# Side-chain replacements in a minibinder against a SnoaL-like protein

The site on this SnoaL-like domain-containing protein from Actinomycetes poses a mixed chemical problem. Its strands expose leucine, valine and alanine beside charged side chains and polar backbone groups, so a binder must cover nonpolar surface while accommodating its polar neighbours.

Target sequence: MSTPPTTVLDRYVGLADRVVTDPAILETELANIFAPDATVDIAGTPVTGFPAILGFYRRFITMFADSRHLWQTTVDPDGTLRAEWAASFRTPDGRLGVVAGVETAELDEGGLIVSLVNTYTVPPSVRR

Starting binder, 75 residues: MSNLSPEERALRVFFSKMRKQNGEPFSEKGGDEIYADFFKGFKEQPGEALRAFVRIAIANTDDEEERELLKKLLQ

All structures and binding effects described here come from computation, not experiment. Each design is compared with its parent, the best binder up to that point, and replacements always refer to binder residues.

## Design 1

G41I, A49G and N60R are made together. G41 has no steady contact, A49 rests on target V98 and V122, and N60 hydrogen-bonds to target Q72 and the W71 backbone.

The combination is predicted to improve binding and becomes the parent. I41 reaches target L96 and R127, while R60 keeps the backbone bond and lies against target L70 and Q72. This added packing probably outweighs the contact given up at G49, though no replacement is tested alone.

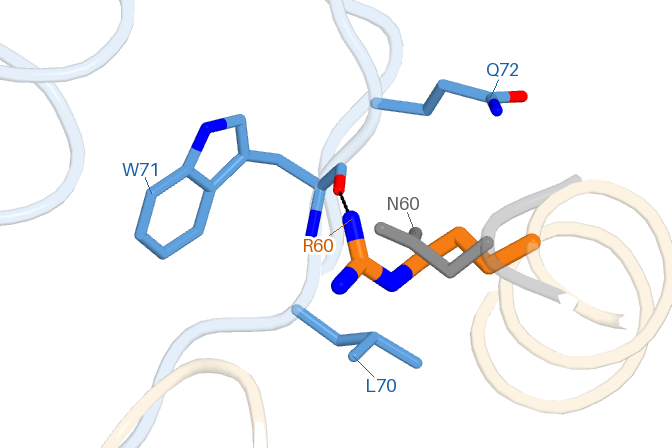
N60R beside target L70, W71 and Q72, with the old side chain gray, the new one orange and target residues blue. These views use one predicted model apiece and draw its polar contacts as dashes; the text counts only contacts that most of the models share.

## Design 2

F14I, M18A and P25A alter the first helix and following loop. F14 grazes target L70, M18 packs against target R68 and L70, and P25 makes no lasting contact.

The modelled interaction gets stronger, and all three are kept. A18 retains only L70. Elsewhere, binder N22 gains a hydrogen bond to target D17 and binder E44 a salt bridge to target R127, so smaller side chains may let the binder settle differently.

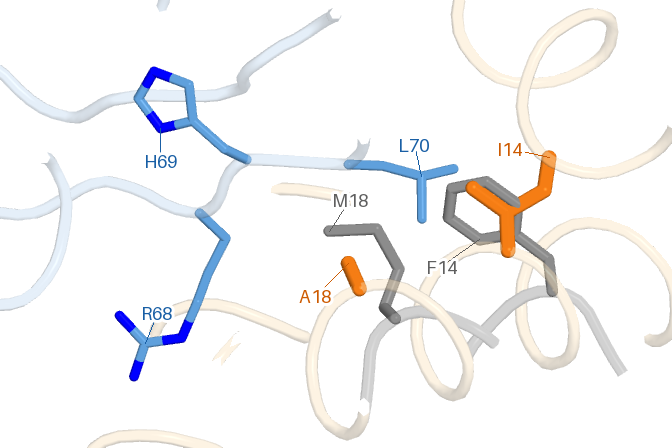
M18A and F14I near target R68, H69 and L70.

## Design 3

The replacements are I41V, R55K and A57M. I41 covers target L96 and G97, while R55 and A57 lightly touch target E84 and L70, respectively.

The predicted effect is strongly negative, with no reliable bound arrangement, and the parent stands. Valine may fall short of the target or methionine may crowd the interface, but the cause cannot be identified.

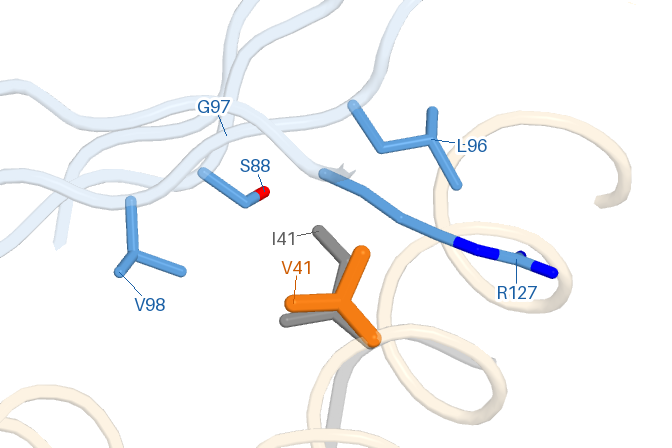
I41V with target S88, L96, G97, V98 and R127.

## Design 4

This design combines I34F, F42Q and I56T. I34 lies along target D66, S67 and R68, and F42 on target V98. I56 spans target L70, W71, E84, W85 and A86.

Predicted binding is greatly impaired, so none is kept. F34 retains D66 and R68, Q42 loses steady contact, and T56 packs only against L70 and W71. Making two hydrophobic contacts polar is a plausible cause.

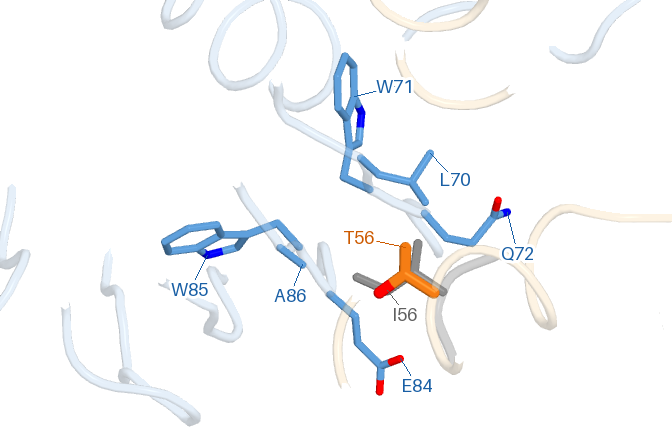
I56T with target L70, W71, Q72 and E84 to A86.

## Design 5

Q21V, I34P and I56S come next. Q21 rests on target W71 and hydrogen-bonds to its backbone, while the isoleucines sit as described for design 4.

The modelled interaction gets much weaker, leaving the binder's placement uncertain and the parent unchanged. Each replacement has a possible cost: valine has no hydrogen-bonding side chain, proline can disrupt the second helix, and serine covers little surface.

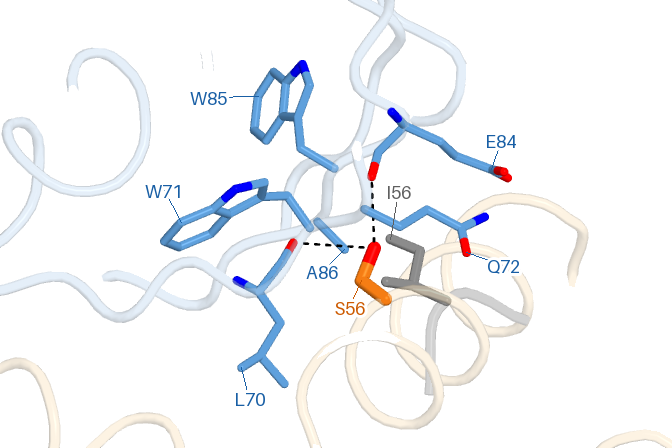
I56S with target L70, W71, Q72 and E84 to A86.

## Design 6

I34L and I56Q replace the isoleucines that touch target D66 to R68 and the patch around target L70 and A86, respectively.

This pair is predicted to impair binding severely and is discarded. No dependable complex emerges. Since leucine is the milder change, suspicion falls on polar Q56, although every design altering position 56 also alters position 34.

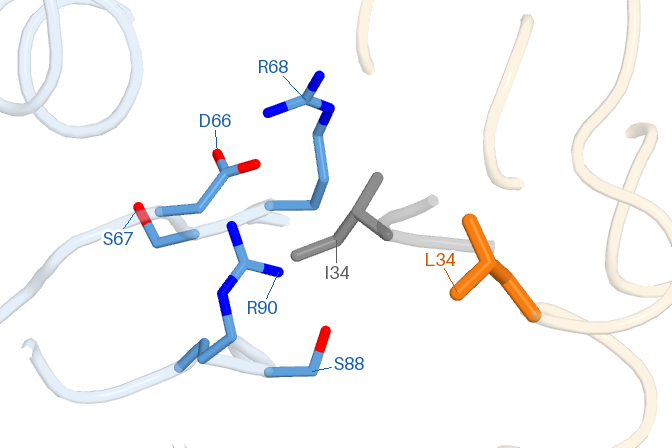
I34L, laid onto the earlier design's pose, with target D66, S67, R68, S88 and R90.

## Design 7

A18E, E48T and F53Y are introduced. A18 contacts target L70, E48 brushes target V122, and F53 sits among target L70, A86, A87, S88 and V98.

The predicted effect is negative, and the parent remains. E18 leaves L70 for a salt bridge with target R68, and T48 stays marginal. Y53 hydrogen-bonds to target R68 and S88 but loses V98. The new polar bonds may not repay the lost packing and the cost of shedding water.

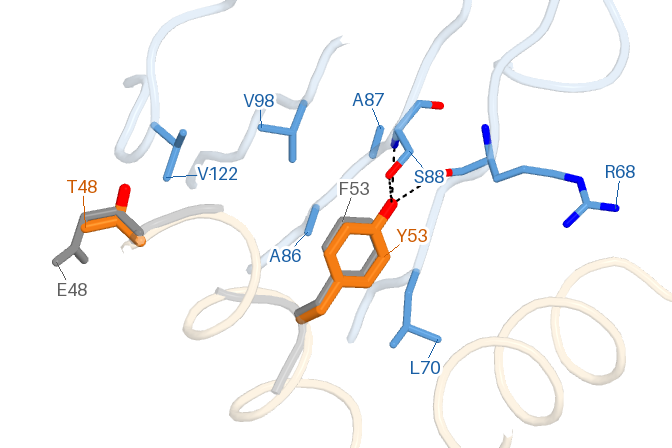
F53Y and E48T with target R68, L70, A86 to S88, V98 and V122.

## Design 8

Q21K, I34N and F38H change the binder's contacts with target W71, D66 to R68, and S88, respectively.

The modelled interaction gets weaker, so these are dropped. K21 trades the W71 backbone bond for a salt bridge to target D10. H38 gains hydrogen bonds to target D66 and S88, but N34 scarcely reaches the target. Added polar contacts again appear insufficient to offset the losses.

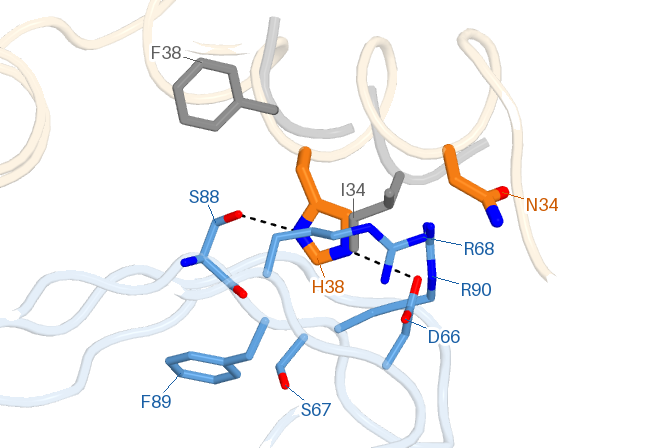
F38H and I34N with target D66 to R68 and S88 to R90.

## Design 9

K17E is paired with F38W. K17 only skims target L70, and F38 packs against target S88.

The pair is predicted to improve binding and forms the new parent. E17 remains peripheral, whereas W38 packs against target R68 and S88 and hydrogen-bonds to S88. Tryptophan's broad ring and NH group offer a likely explanation, though the charge reversal may also contribute.

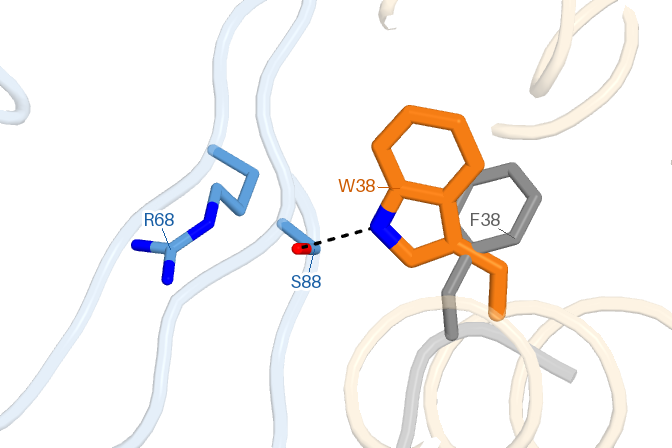
F38W beside target R68 and S88.

## Design 10

Here the replacements are K40F, F53Y and R55E. K40 lies against the like-charged target R127, F53 occupies the pocket between target L70 and V98, and R55 grazes target E84.

The predicted effect is negative, and none carries forward. F40 and E55 make no steady contact, while Y53 again gains backbone hydrogen bonds and loses V98. The pocket may disfavor a hydroxyl, and target E84 may repel E55.

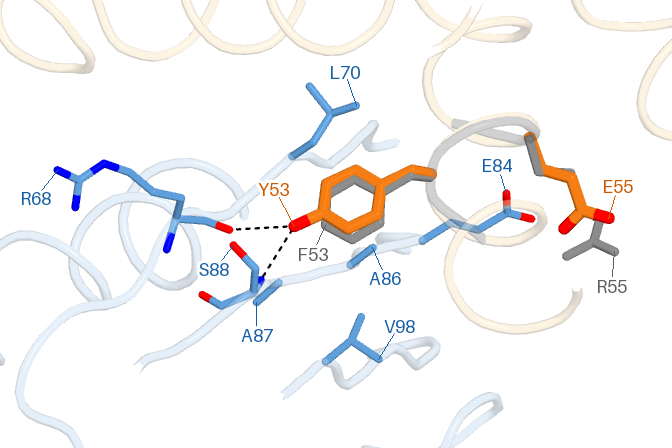
F53Y and R55E with target R68, L70, E84, A86 to S88 and V98.

## Design 11

G23P and V54I replace a loop residue and a third-helix residue, neither in steady contact with the target.

The modelled interaction gets stronger, making this the parent. The new residues also stay off the target. However, binder A18 regains target L70, and binder N22 exchanges its bond to the target H69 backbone for one to G14 while packing on W71. A stiffer loop or better internal packing could be responsible.

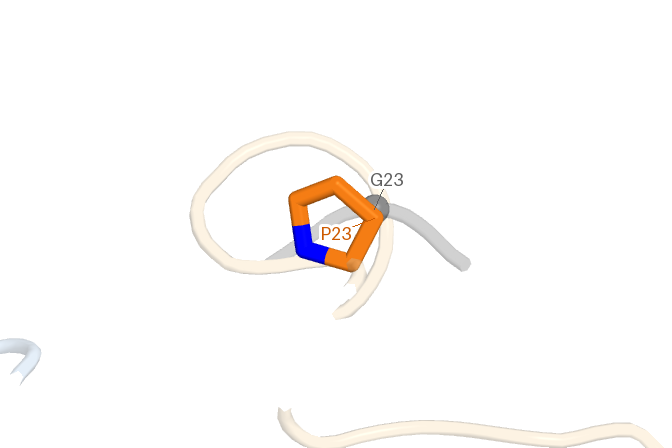
G23P, with no target residue close enough to be drawn.

## Design 12

Q21E and I41V alter the residues that hydrogen-bond to the target W71 backbone and pack against target L96, respectively.

A large loss of binding is predicted, and both are rejected. E21 still touches W71 but loses the bond, plausibly because glutamate lacks glutamine's amide donor. V41 still reaches L96, perhaps less snugly, and binder N22 loses target G14 and W71.

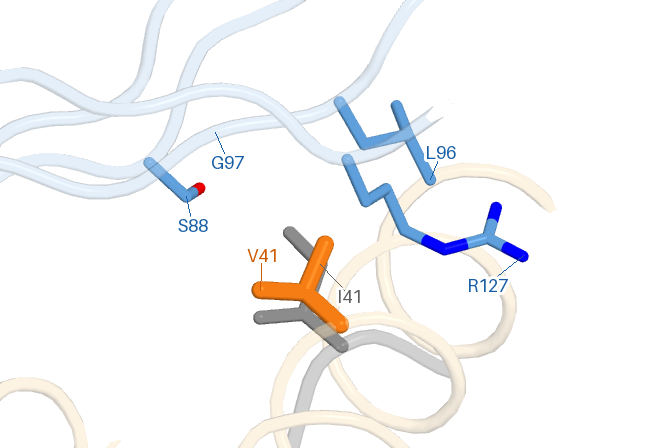
I41V with target S88, L96, G97 and R127.

## Design 13

I14V, I41V and F53E are combined. I14 is at the fringe of target L70, I41 rests on target L96, and F53 contacts target L70, A86, A87 and V98.

The predicted effect is strongly negative, leaving the parent in place. The valines keep the same partners, but E53 retains only A86. A charge in this nonpolar pocket is probably costly, although I41V has now appeared in three sharply weaker designs.

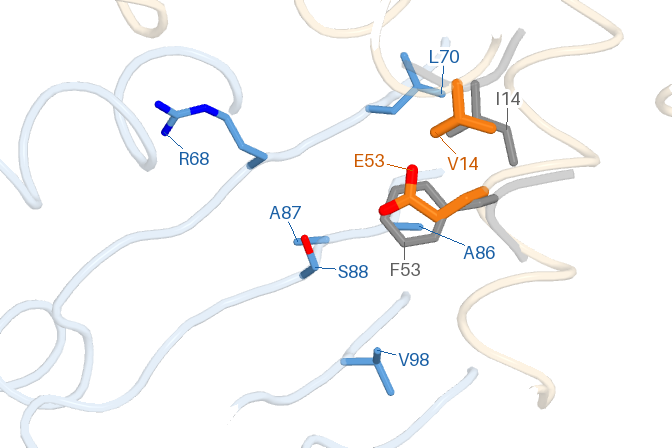
F53E and I14V with target R68, L70, A86 to S88 and V98.

## Design 14

A59G accompanies E66D. A59 makes glancing contact with target Q72, and E66 has no steady partner.

Predicted binding is essentially unchanged, and the parent is retained. The G59 backbone hydrogen-bonds to target Q72, while D66 stays off the interface. Glycine's lower helix propensity may cancel any gain.

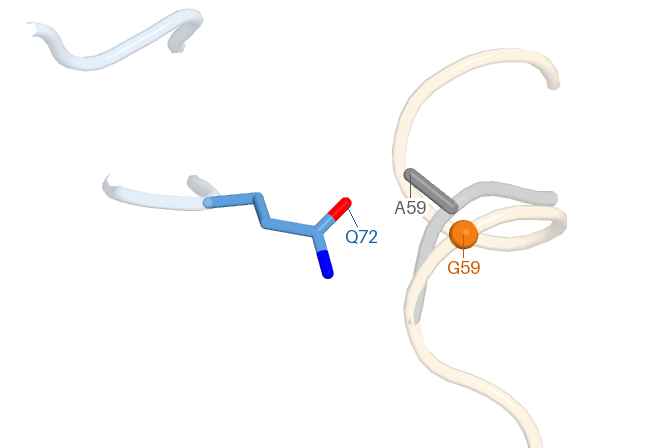
A59G beside target Q72.

## Design 15

G30S is combined with A59G. G30 has no regular target contact, and A59 sits at the edge of target Q72.

The predicted effect is neutral, so neither is adopted. S30 just reaches target R68, and G59 again bonds to Q72. That bond seems to add little overall.

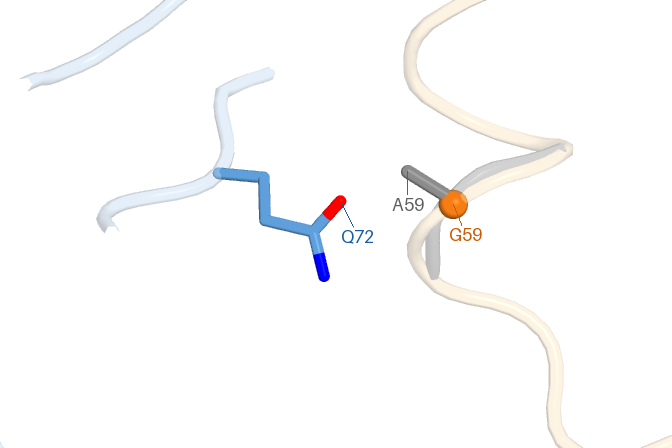
A59G and the nearby target Q72.

## Design 16

E17Q, F53M and R55I are made together. E17 skims target L70, F53 fills its pocket, and R55 forms a salt bridge with target E84 in this parent.

These changes are predicted to impair binding and are not kept. Q17 stays marginal, M53 touches target A86 to S88 but loses L70 and V98, and I55 loses E84. Either the missing ring or the missing salt bridge could account for the decline.

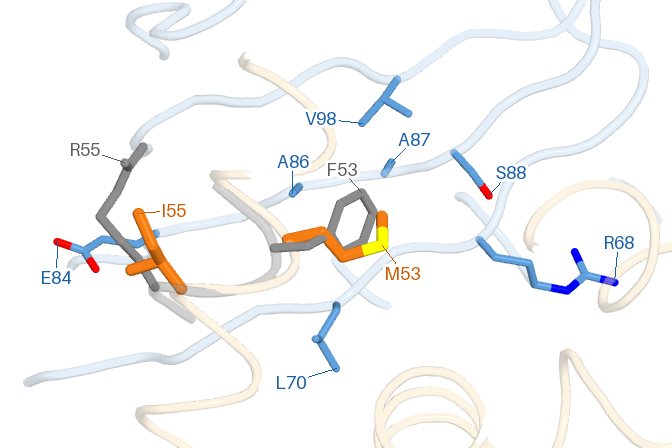
F53M and R55I with target R68, L70, E84, A86 to S88 and V98.

## Design 17

The replacements are A25F, Q45E and A52T. The A25 backbone hydrogen-bonds to target R68, Q45 lies against target R127, and A52 lightly touches target A86, A100 and V122.

The modelled interaction gets weaker, and the parent stands. F25 and E45 keep the same contacts, and T52 packs against target E84, A86 and A100. Binder N22 loses target W71, but the contacts offer no clear explanation.

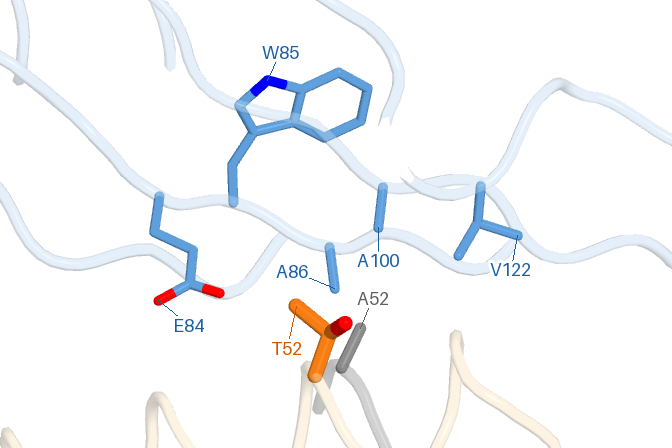
A52T with target E84 to A86, A100 and V122.

## The resulting binder

Design 11 is the best overall, with a confidently modelled interface and much stronger predicted binding than the start. It carries F14I, K17E, M18A, G23P, P25A, F38W, G41I, A49G, V54I and N60R.

Final sequence: MSNLSPEERALRVIFSEARKQNPEAFSEKGGDEIYADWFKIFKEQPGEGLRAFIRIAIARTDDEEERELLKKLLQ

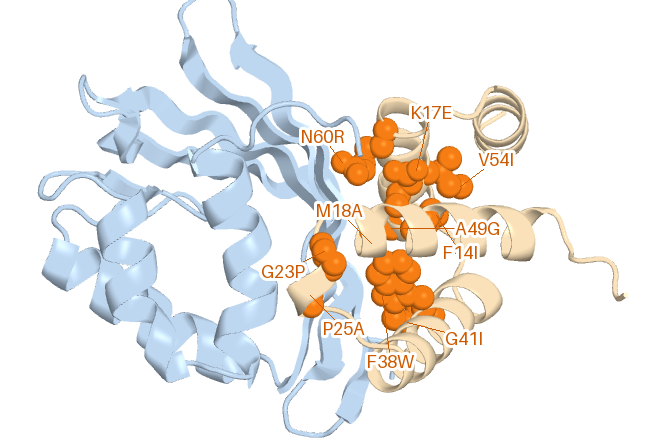
The final complex, with the target pale blue, the binder pale orange and side chains that differ from the start as orange spheres.

## What the predictions favor

Because replacements came in groups, these preferences are inferences. The predictions favor a hydrophobic centre, with binder F53 between target L70, A86, A87 and V98, and binder I56 across target L70, W71 and E84 to A86. On the binder's second helix they favor isoleucine at 34 against target R68, tryptophan at 38 against target R68 and S88, and isoleucine at 41 against target L96.

Around this centre, the favored binder has a glutamine at 21 bonding to the target W71 backbone and an arginine at 60 lying over target L70 and Q72. Binder E24, D37, E44 and R55 form salt bridges with target R18, R90, R127 and E84, respectively.

The changes to avoid are those accompanying weaker predicted binding: polar residues at binder position 56, tyrosine, methionine or glutamate at 53, valine at 41, and loss of Q21, I34 or R55. Extra hydrogen bonds or salt bridges are not favored when they come at the expense of nonpolar packing.